A minibinder against a bacterial antibiotic biosynthesis monooxygenase

The target is a bacterial antibiotic biosynthesis monooxygenase, with the sequence: MQALIVVATIVAKAGAEQQVEHALQKLIAPTRMEAGCIQYVLHRDLDQPGVFVFIETWQSRELHAQHMQSAHLAEYGRSVSGLVESWDVKLLNSLA

The starting binder has the sequence: SSNLTPEERREEDNAFARFLASYINILIETFLAVVEEGDKAAAKEVVKSLRVLAGRLEENPGDSPAALRKVKSTRELVDEYERSQ

In silico complex, binder last:
Amino acid sequence: MQALIVVATIVAKAGAEQQVEHALQKLIAPTRMEAGCIQYVLHRDLDQPGVFVFIETWQSRELHAQHMQSAHLAEYGRSVSGLVESWDVKLLNSLA
Amino acid sequence: SSNLTPEERREEDNAFARFLASYINILIETFLAVVEEGDKAAAKEVVKSLRVLAGRLEENPGDSPAALRKVKSTRELVDEYERSQ
């Protein structure tokens, strides 16, 4: 079974960039401790300081589903409520 | 935080409810895919995750009737699946 690739893009509201970045960084350690997490790496756009991207690898869709309902992800969502302009999550299979 | 105006707190509560509803939508798509593939073990695990998220949304609906409708429709979906097992 092929590993699941996830790309999550988060756009902070103007003025909230550092708060959102800090909150995203807090996700890293607990997420990497999850059983299904193979890779979980936070990136910042080179030109847009409030645009962040997680590039992730998970063992399976159901282990990623456990992450989606995790306490640390819920706490993240609460901590950035009202600070995020938009976000998107793509679940992907690698084609090459 | 504790320094928010009532309107700002309402906005934060509504934003959090939207976060939870969006995660539910993503997991519903995952659920439907694993069910179509016939992966009963995976479907069972995704159902558990959907029930956790529905519970959180029920506890944190903001002021949105749509949030509570999402809770209900999500529970109906997973309840029907479990009855068919």

Every verdict on binding, like every structure here, is computed rather than measured.

1. The first step is A15N+L53I. Binder A15, in helix 1, rests against target S81, and binder L53, in helix 2, against target Q69. The variant's predicted engagement with the target fades sharply. N15 still meets S81, but I53 only grazes target M68 and Q69. Isoleucine branches nearer the backbone than leucine and may reach less well, although either edit could be responsible.

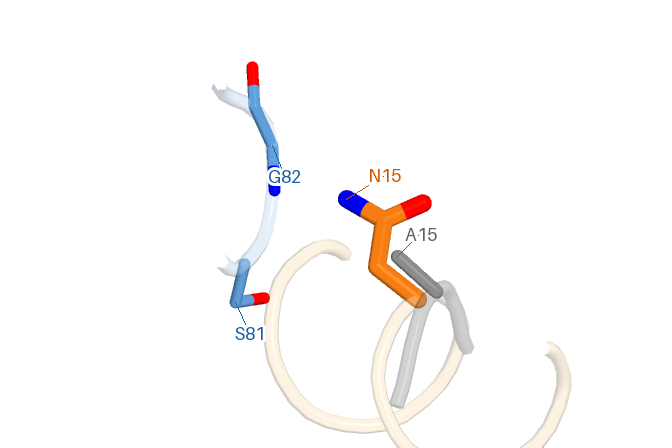
A15N beside target S81 and G82, with the old side chain in gray, the new one in orange and target residues in blue. Throughout, dashed lines are the polar contacts of just the one model drawn; only those that persist from model to model count as bonds in the text.

2. V46N+L53F alters two helix 2 residues, V46 against target E62 and L53 against target Q69. I'd call the pair a heavy loser for predicted binding. The variant has no reliable placement on the target. A polar amide and a bulky ring replace aliphatic side chains, and either might spoil the fit.

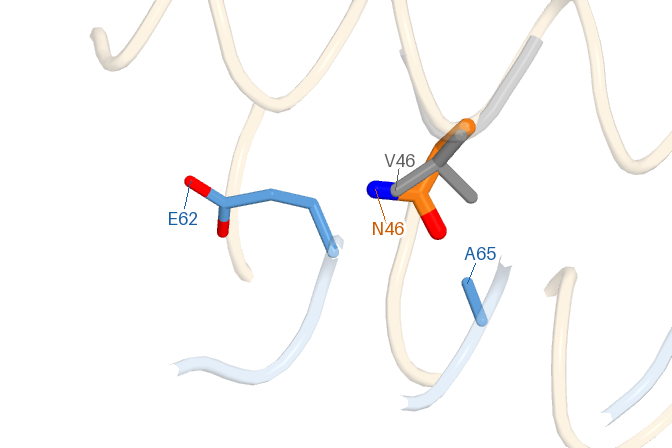
V46N laid onto the earlier design's pose, near target E62 and A65.

3. A15S+V52M changes the alanine beside target S81 and the helix 2 valine beside target Q69. In the prediction, it makes a much looser binder than the best design so far. Both contacts persist, and S15 adds a hydrogen bond to the backbone of target G82. Binder F19 shifts from target V80 and V84 to Y76. These contacts do not explain the loss.

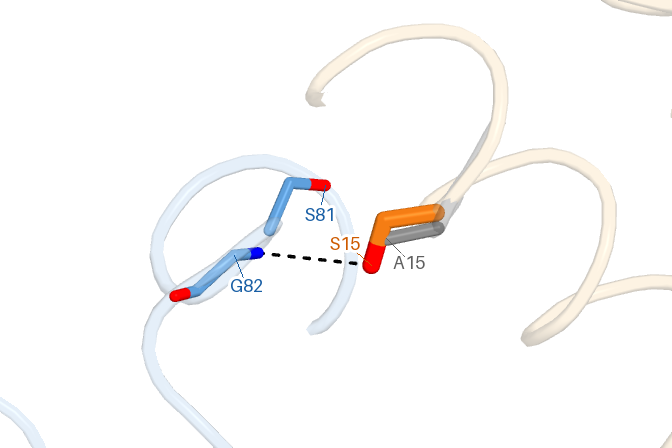
A15S with target S81 and G82.

4. L27V shortens a helix 1 leucine that lies against target A65 and M68. With this edit, predicted binding suffers badly. No dependable bound structure emerges. With the surrounding binder residues as they are, valine may be too short to maintain the packing.

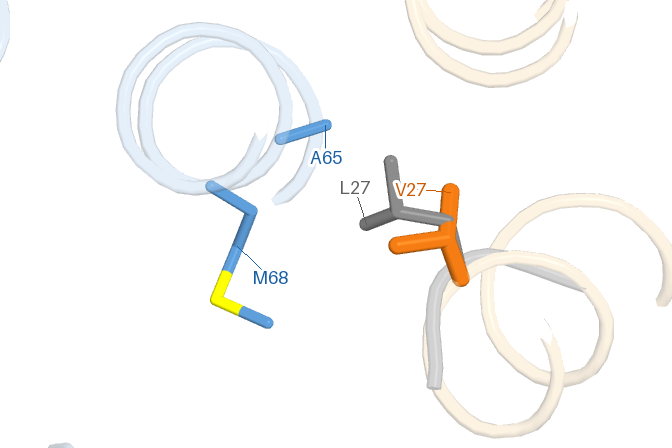
L27V superimposed on the earlier design's pose, with target A65 and M68.

5. The binder is changed by R56N, at a helix 2 arginine that hydrogen-bonds to the backbone of target Q69 and touches target A74. What follows for modelled binding is severe impairment. The variant's position is uncertain. Asparagine can donate a hydrogen bond, but probably cannot span the distance that arginine covers.

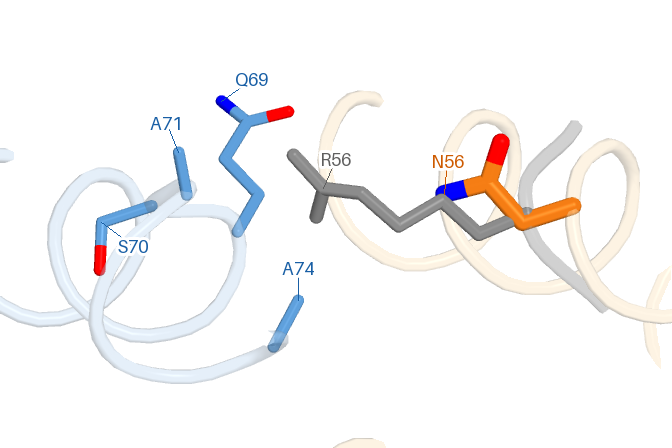
R56N with target Q69, S70, A71 and A74.

6. V52A trims the valine that touches target Q69. The expected effect is that binding gets weaker. A52 keeps the same partner, so the cost plausibly comes from a lone methyl group covering less of the glutamine.

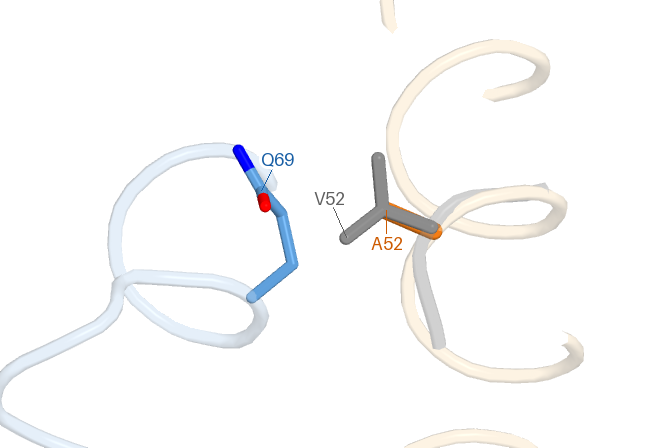
V52A beside target Q69.

7. T30Q lengthens a helix 1 residue that sits against target R61. The variant's computed engagement with the target falls steeply. Its contacts cannot be assigned with confidence. A compact threonine may fit where the longer, more flexible glutamine does not.

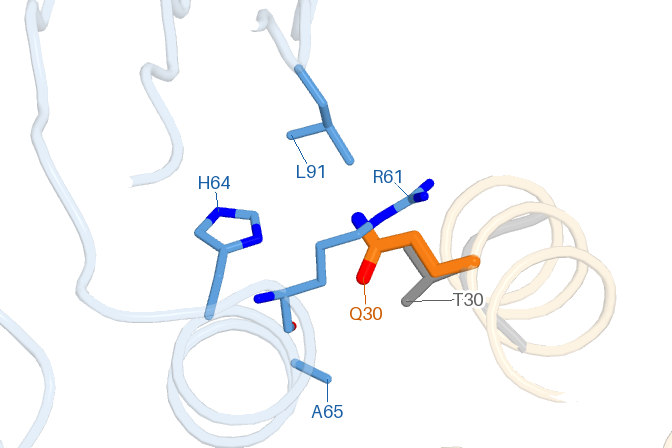
T30Q laid onto the earlier design's pose, among target R61, H64, A65 and L91.

8. F19Y+R56L edits both helices. Binder F19 lies on target G77, V80, V84 and W87, while R56 bonds to the target's Q69 backbone. On the prediction, I'd call this a loser by a wide margin. No trustworthy complex results. Tyrosine brings a hydroxyl to a largely nonpolar patch, and leucine's side chain cannot hydrogen-bond, so both edits are suspect.

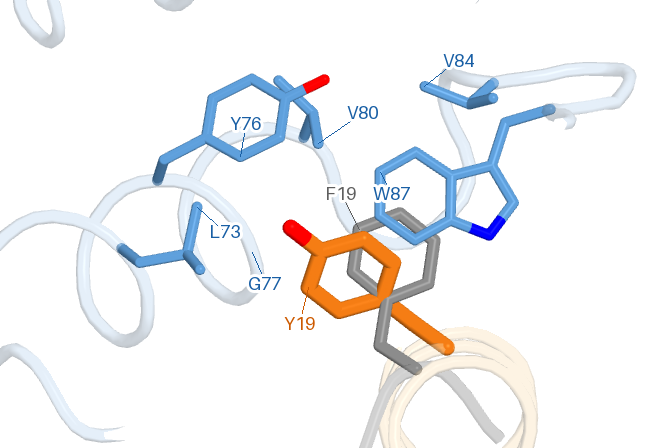
F19Y among target L73, Y76, G77, V80, V84 and W87.

9. I26M replaces a helix 1 isoleucine nestled among target M68, W87 and V89. The edit is expected to make a far looser binder than the best design so far. The variant finds no clear seat on the target. Methionine is also hydrophobic, which suggests that this site needs isoleucine's branched shape as well as its nonpolar character.

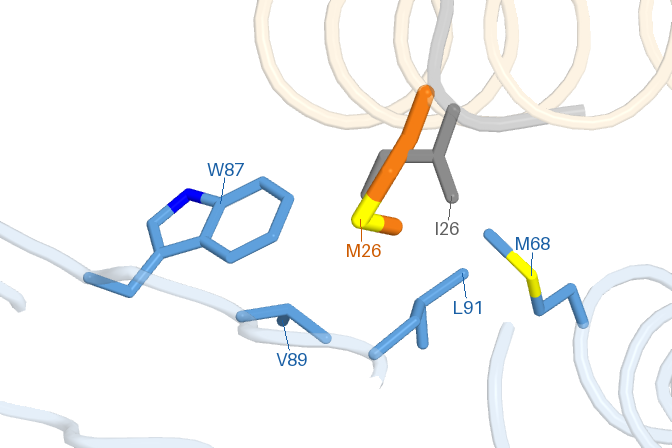
I26M with target M68, W87, V89 and L91.

10. E12A+R56I removes two charges, the helix 1 glutamate against target S81 and the arginine that reaches target Q69 and A74. Here computed binding suffers. A12 still touches S81, but I56 has no lasting contact with the target, and binder F19 again trades target V80 and V84 for Y76. The lost backbone hydrogen bond is a plausible cause, though E12A may contribute.

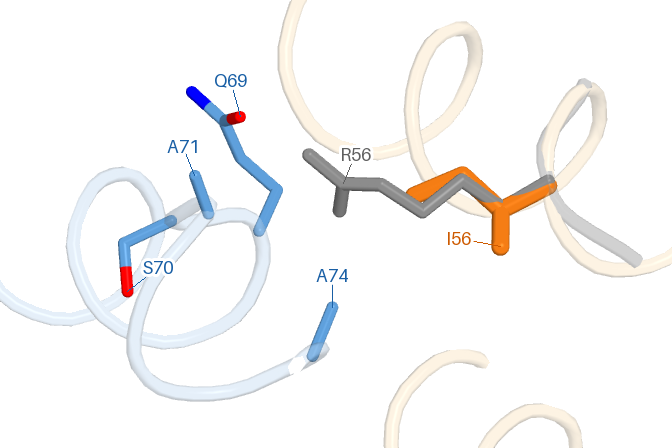
R56I with target Q69, S70, A71 and A74.

11. The binder is changed by E11D+I26M, both in helix 1. E11 only brushes target K13, whereas I26 sits among target M68, W87 and V89. What follows is a large predicted impairment, with no well-defined complex. I26M does much the same alone in step 9, so E11D is not needed to account for it.

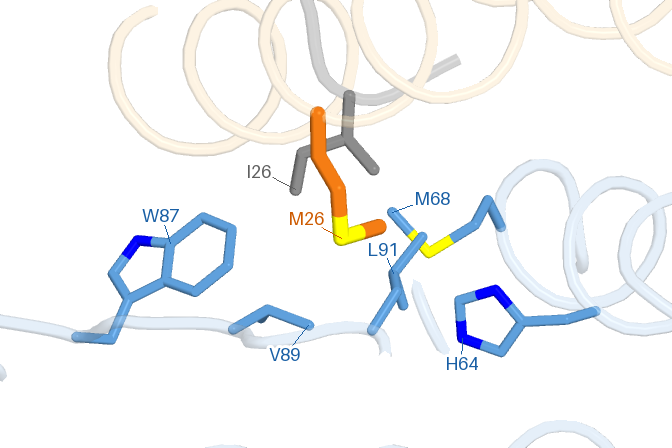
I26M with target H64, M68, W87, V89 and L91.

12. A15T+R56A enlarges the residue beside target S81 and cuts back the one that meets target Q69 and A74. The predicted effect is that binding gets much weaker, and the starting sequence remains the best design so far. The bound arrangement is unresolved. Alanine cannot supply arginine's hydrogen bond, and threonine favors a helix less than alanine does, so both may matter.

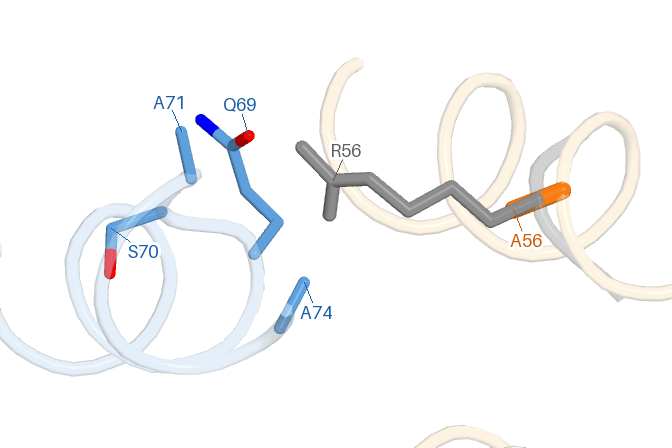
R56A superimposed on the earlier design's pose, with target Q69, S70, A71 and A74.

13. Y23F+R56Y takes the hydroxyl from a helix 1 tyrosine lying on target M68, L73 and W87, and replaces the arginine at target Q69 and A74. The variant's predicted engagement with the target intensifies, and both edits are carried forward. F23 keeps the tyrosine's partners. Y56 preserves the Q69 backbone bond and the A74 contact, and also leans on Q69. Elsewhere, binder T30 gains a hydrogen bond to target R61, and binder F19 moves from target V80 and V84 to Y76, a shift also seen in losing variants. The benefit may come from shedding a poorly accommodated hydroxyl, from the new ring's packing, or from both.

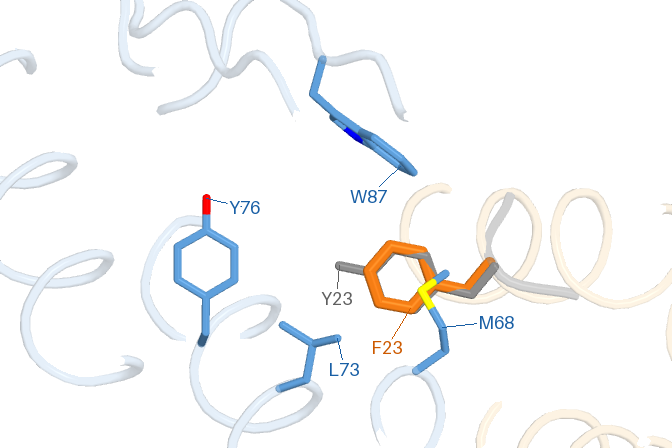
Y23F among target M68, L73, Y76 and W87.

14. L27V+Y56R shortens the leucine on target A65 and M68 and restores arginine where tyrosine meets target Q69 and A74. I'd call the pair a winner for predicted binding, and it becomes the best design so far. V27 keeps both of leucine's partners, while R56 holds the backbone bond and the A74 contact. Neither edit can be credited separately. However, this design differs from the step 4 variant only by Y23F, so that edit matters greatly when valine occupies position 27. Binder positions 23 and 27 lie a helical turn apart and share target M68, and losing the hydroxyl may let the shorter valine settle into place.

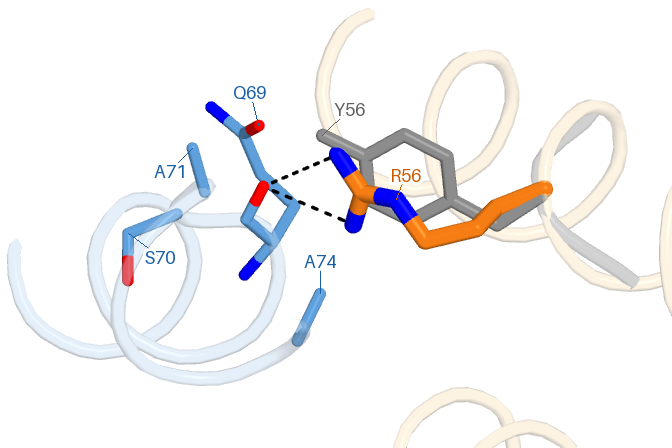
Y56R with target Q69, S70, A71 and A74.

15. F23N puts a small polar amide in place of the ring against target M68, L73 and W87. With this edit, modelled binding improves, and it is kept. N23 touches M68 and hydrogen-bonds to its backbone. Binder F19 now reaches target L73, and binder S22 gains a hydrogen bond to target W87. Asparagine apparently places its polar group at a backbone partner, as the original tyrosine does not, while its smaller size may let its neighbors close in.

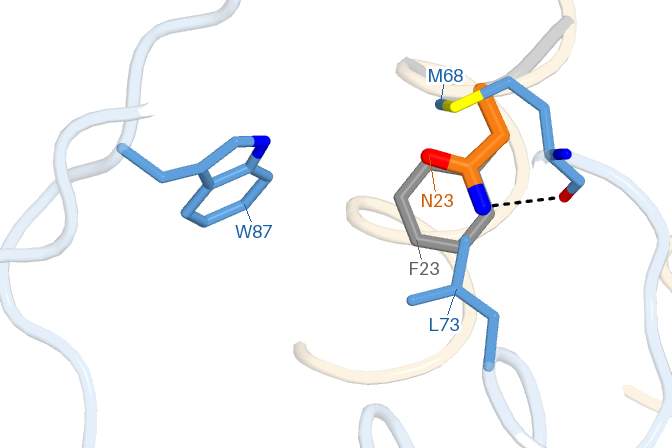
F23N with target M68, L73 and W87.

16. F16R+I26N makes two helix 1 residues polar. F16 covers target G77 and R78, and I26 now contacts target M68, V89 and L91. The pair is predicted to make a far looser binder than the best design so far. No credible docking remains. Arginine may be repelled by target R78, and asparagine probably suits the hydrophobic patch poorly, but their effects cannot be separated.

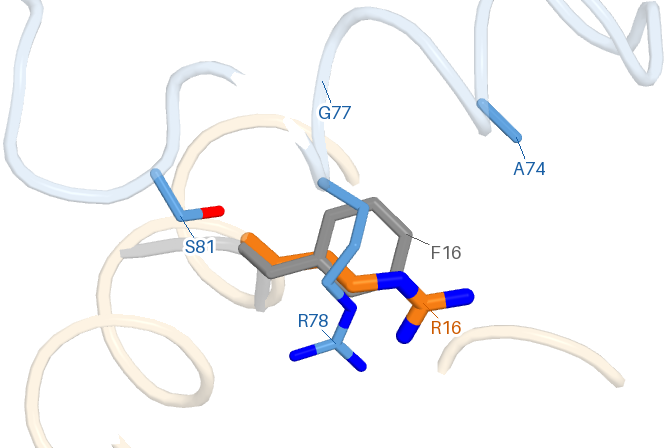
F16R laid onto the earlier design's pose, near target A74, G77, R78 and S81.

17. The binder is changed by S22D+G55D. S22, in helix 1, touches and hydrogen-bonds to target W87, while G55, in helix 2, has no regular partner. What follows for predicted binding is little net effect, and the edits are not kept. D22 stays against W87 without the hydrogen bond, D55 makes no consistent contact, and binder I26 regains W87. The serine's bond seems dispensable, unless the other changes offset its loss.

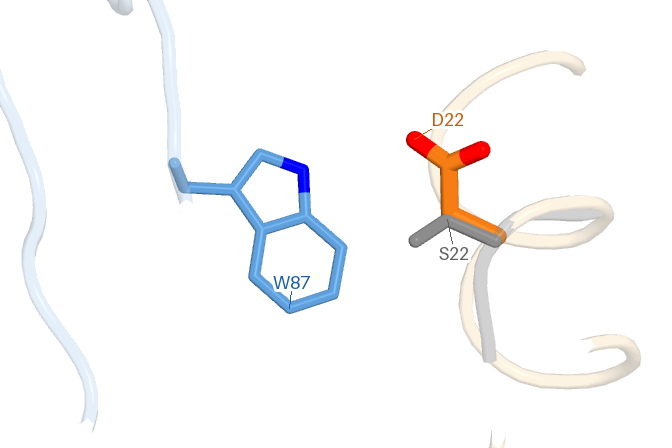
S22D beside target W87.

The best design overall comes from step 15. It differs from the start by Y23N+L27V, is predicted to bind far better, and has a confidently modelled interface.

Its sequence is: SSNLTPEERREEDNAFARFLASNINIVIETFLAVVEEGDKAAAKEVVKSLRVLAGRLEENPGDSPAALRKVKSTRELVDEYERSQ

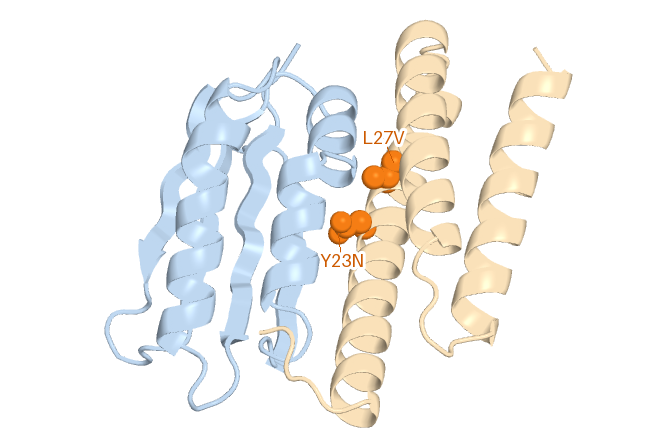
The final complex, with the target in pale blue, the binder in pale orange and the side chains that differ from the start as orange spheres.

For this target, the predictions favor a largely nonpolar face on binder helix 1 with a few well-placed polar groups. Binder F16 covers target G77 and R78, and binder F19 covers target L73, Y76 and G77, although neither ring is edited alone. Position 26 favors branched, hydrophobic isoleucine against target M68, V89 and L91. Position 23 does best with asparagine bonding to the target's M68 backbone, and position 30 with compact threonine at target R61. Valine serves at 27 with phenylalanine or asparagine at 23, but not with tyrosine.

On helix 2, the predictions favor a side chain at 56 long enough to donate a hydrogen bond to the target's Q69 backbone, as arginine and tyrosine do. They also favor keeping binder V52 against target Q69 and, on the weaker evidence of paired edits, binder A15, V46 and L53. The changes to avoid are short or purely aliphatic residues at 56, methionine at 26, glutamine at 30, alanine at 52 and, probably, polar replacements at 16, 19 and 26.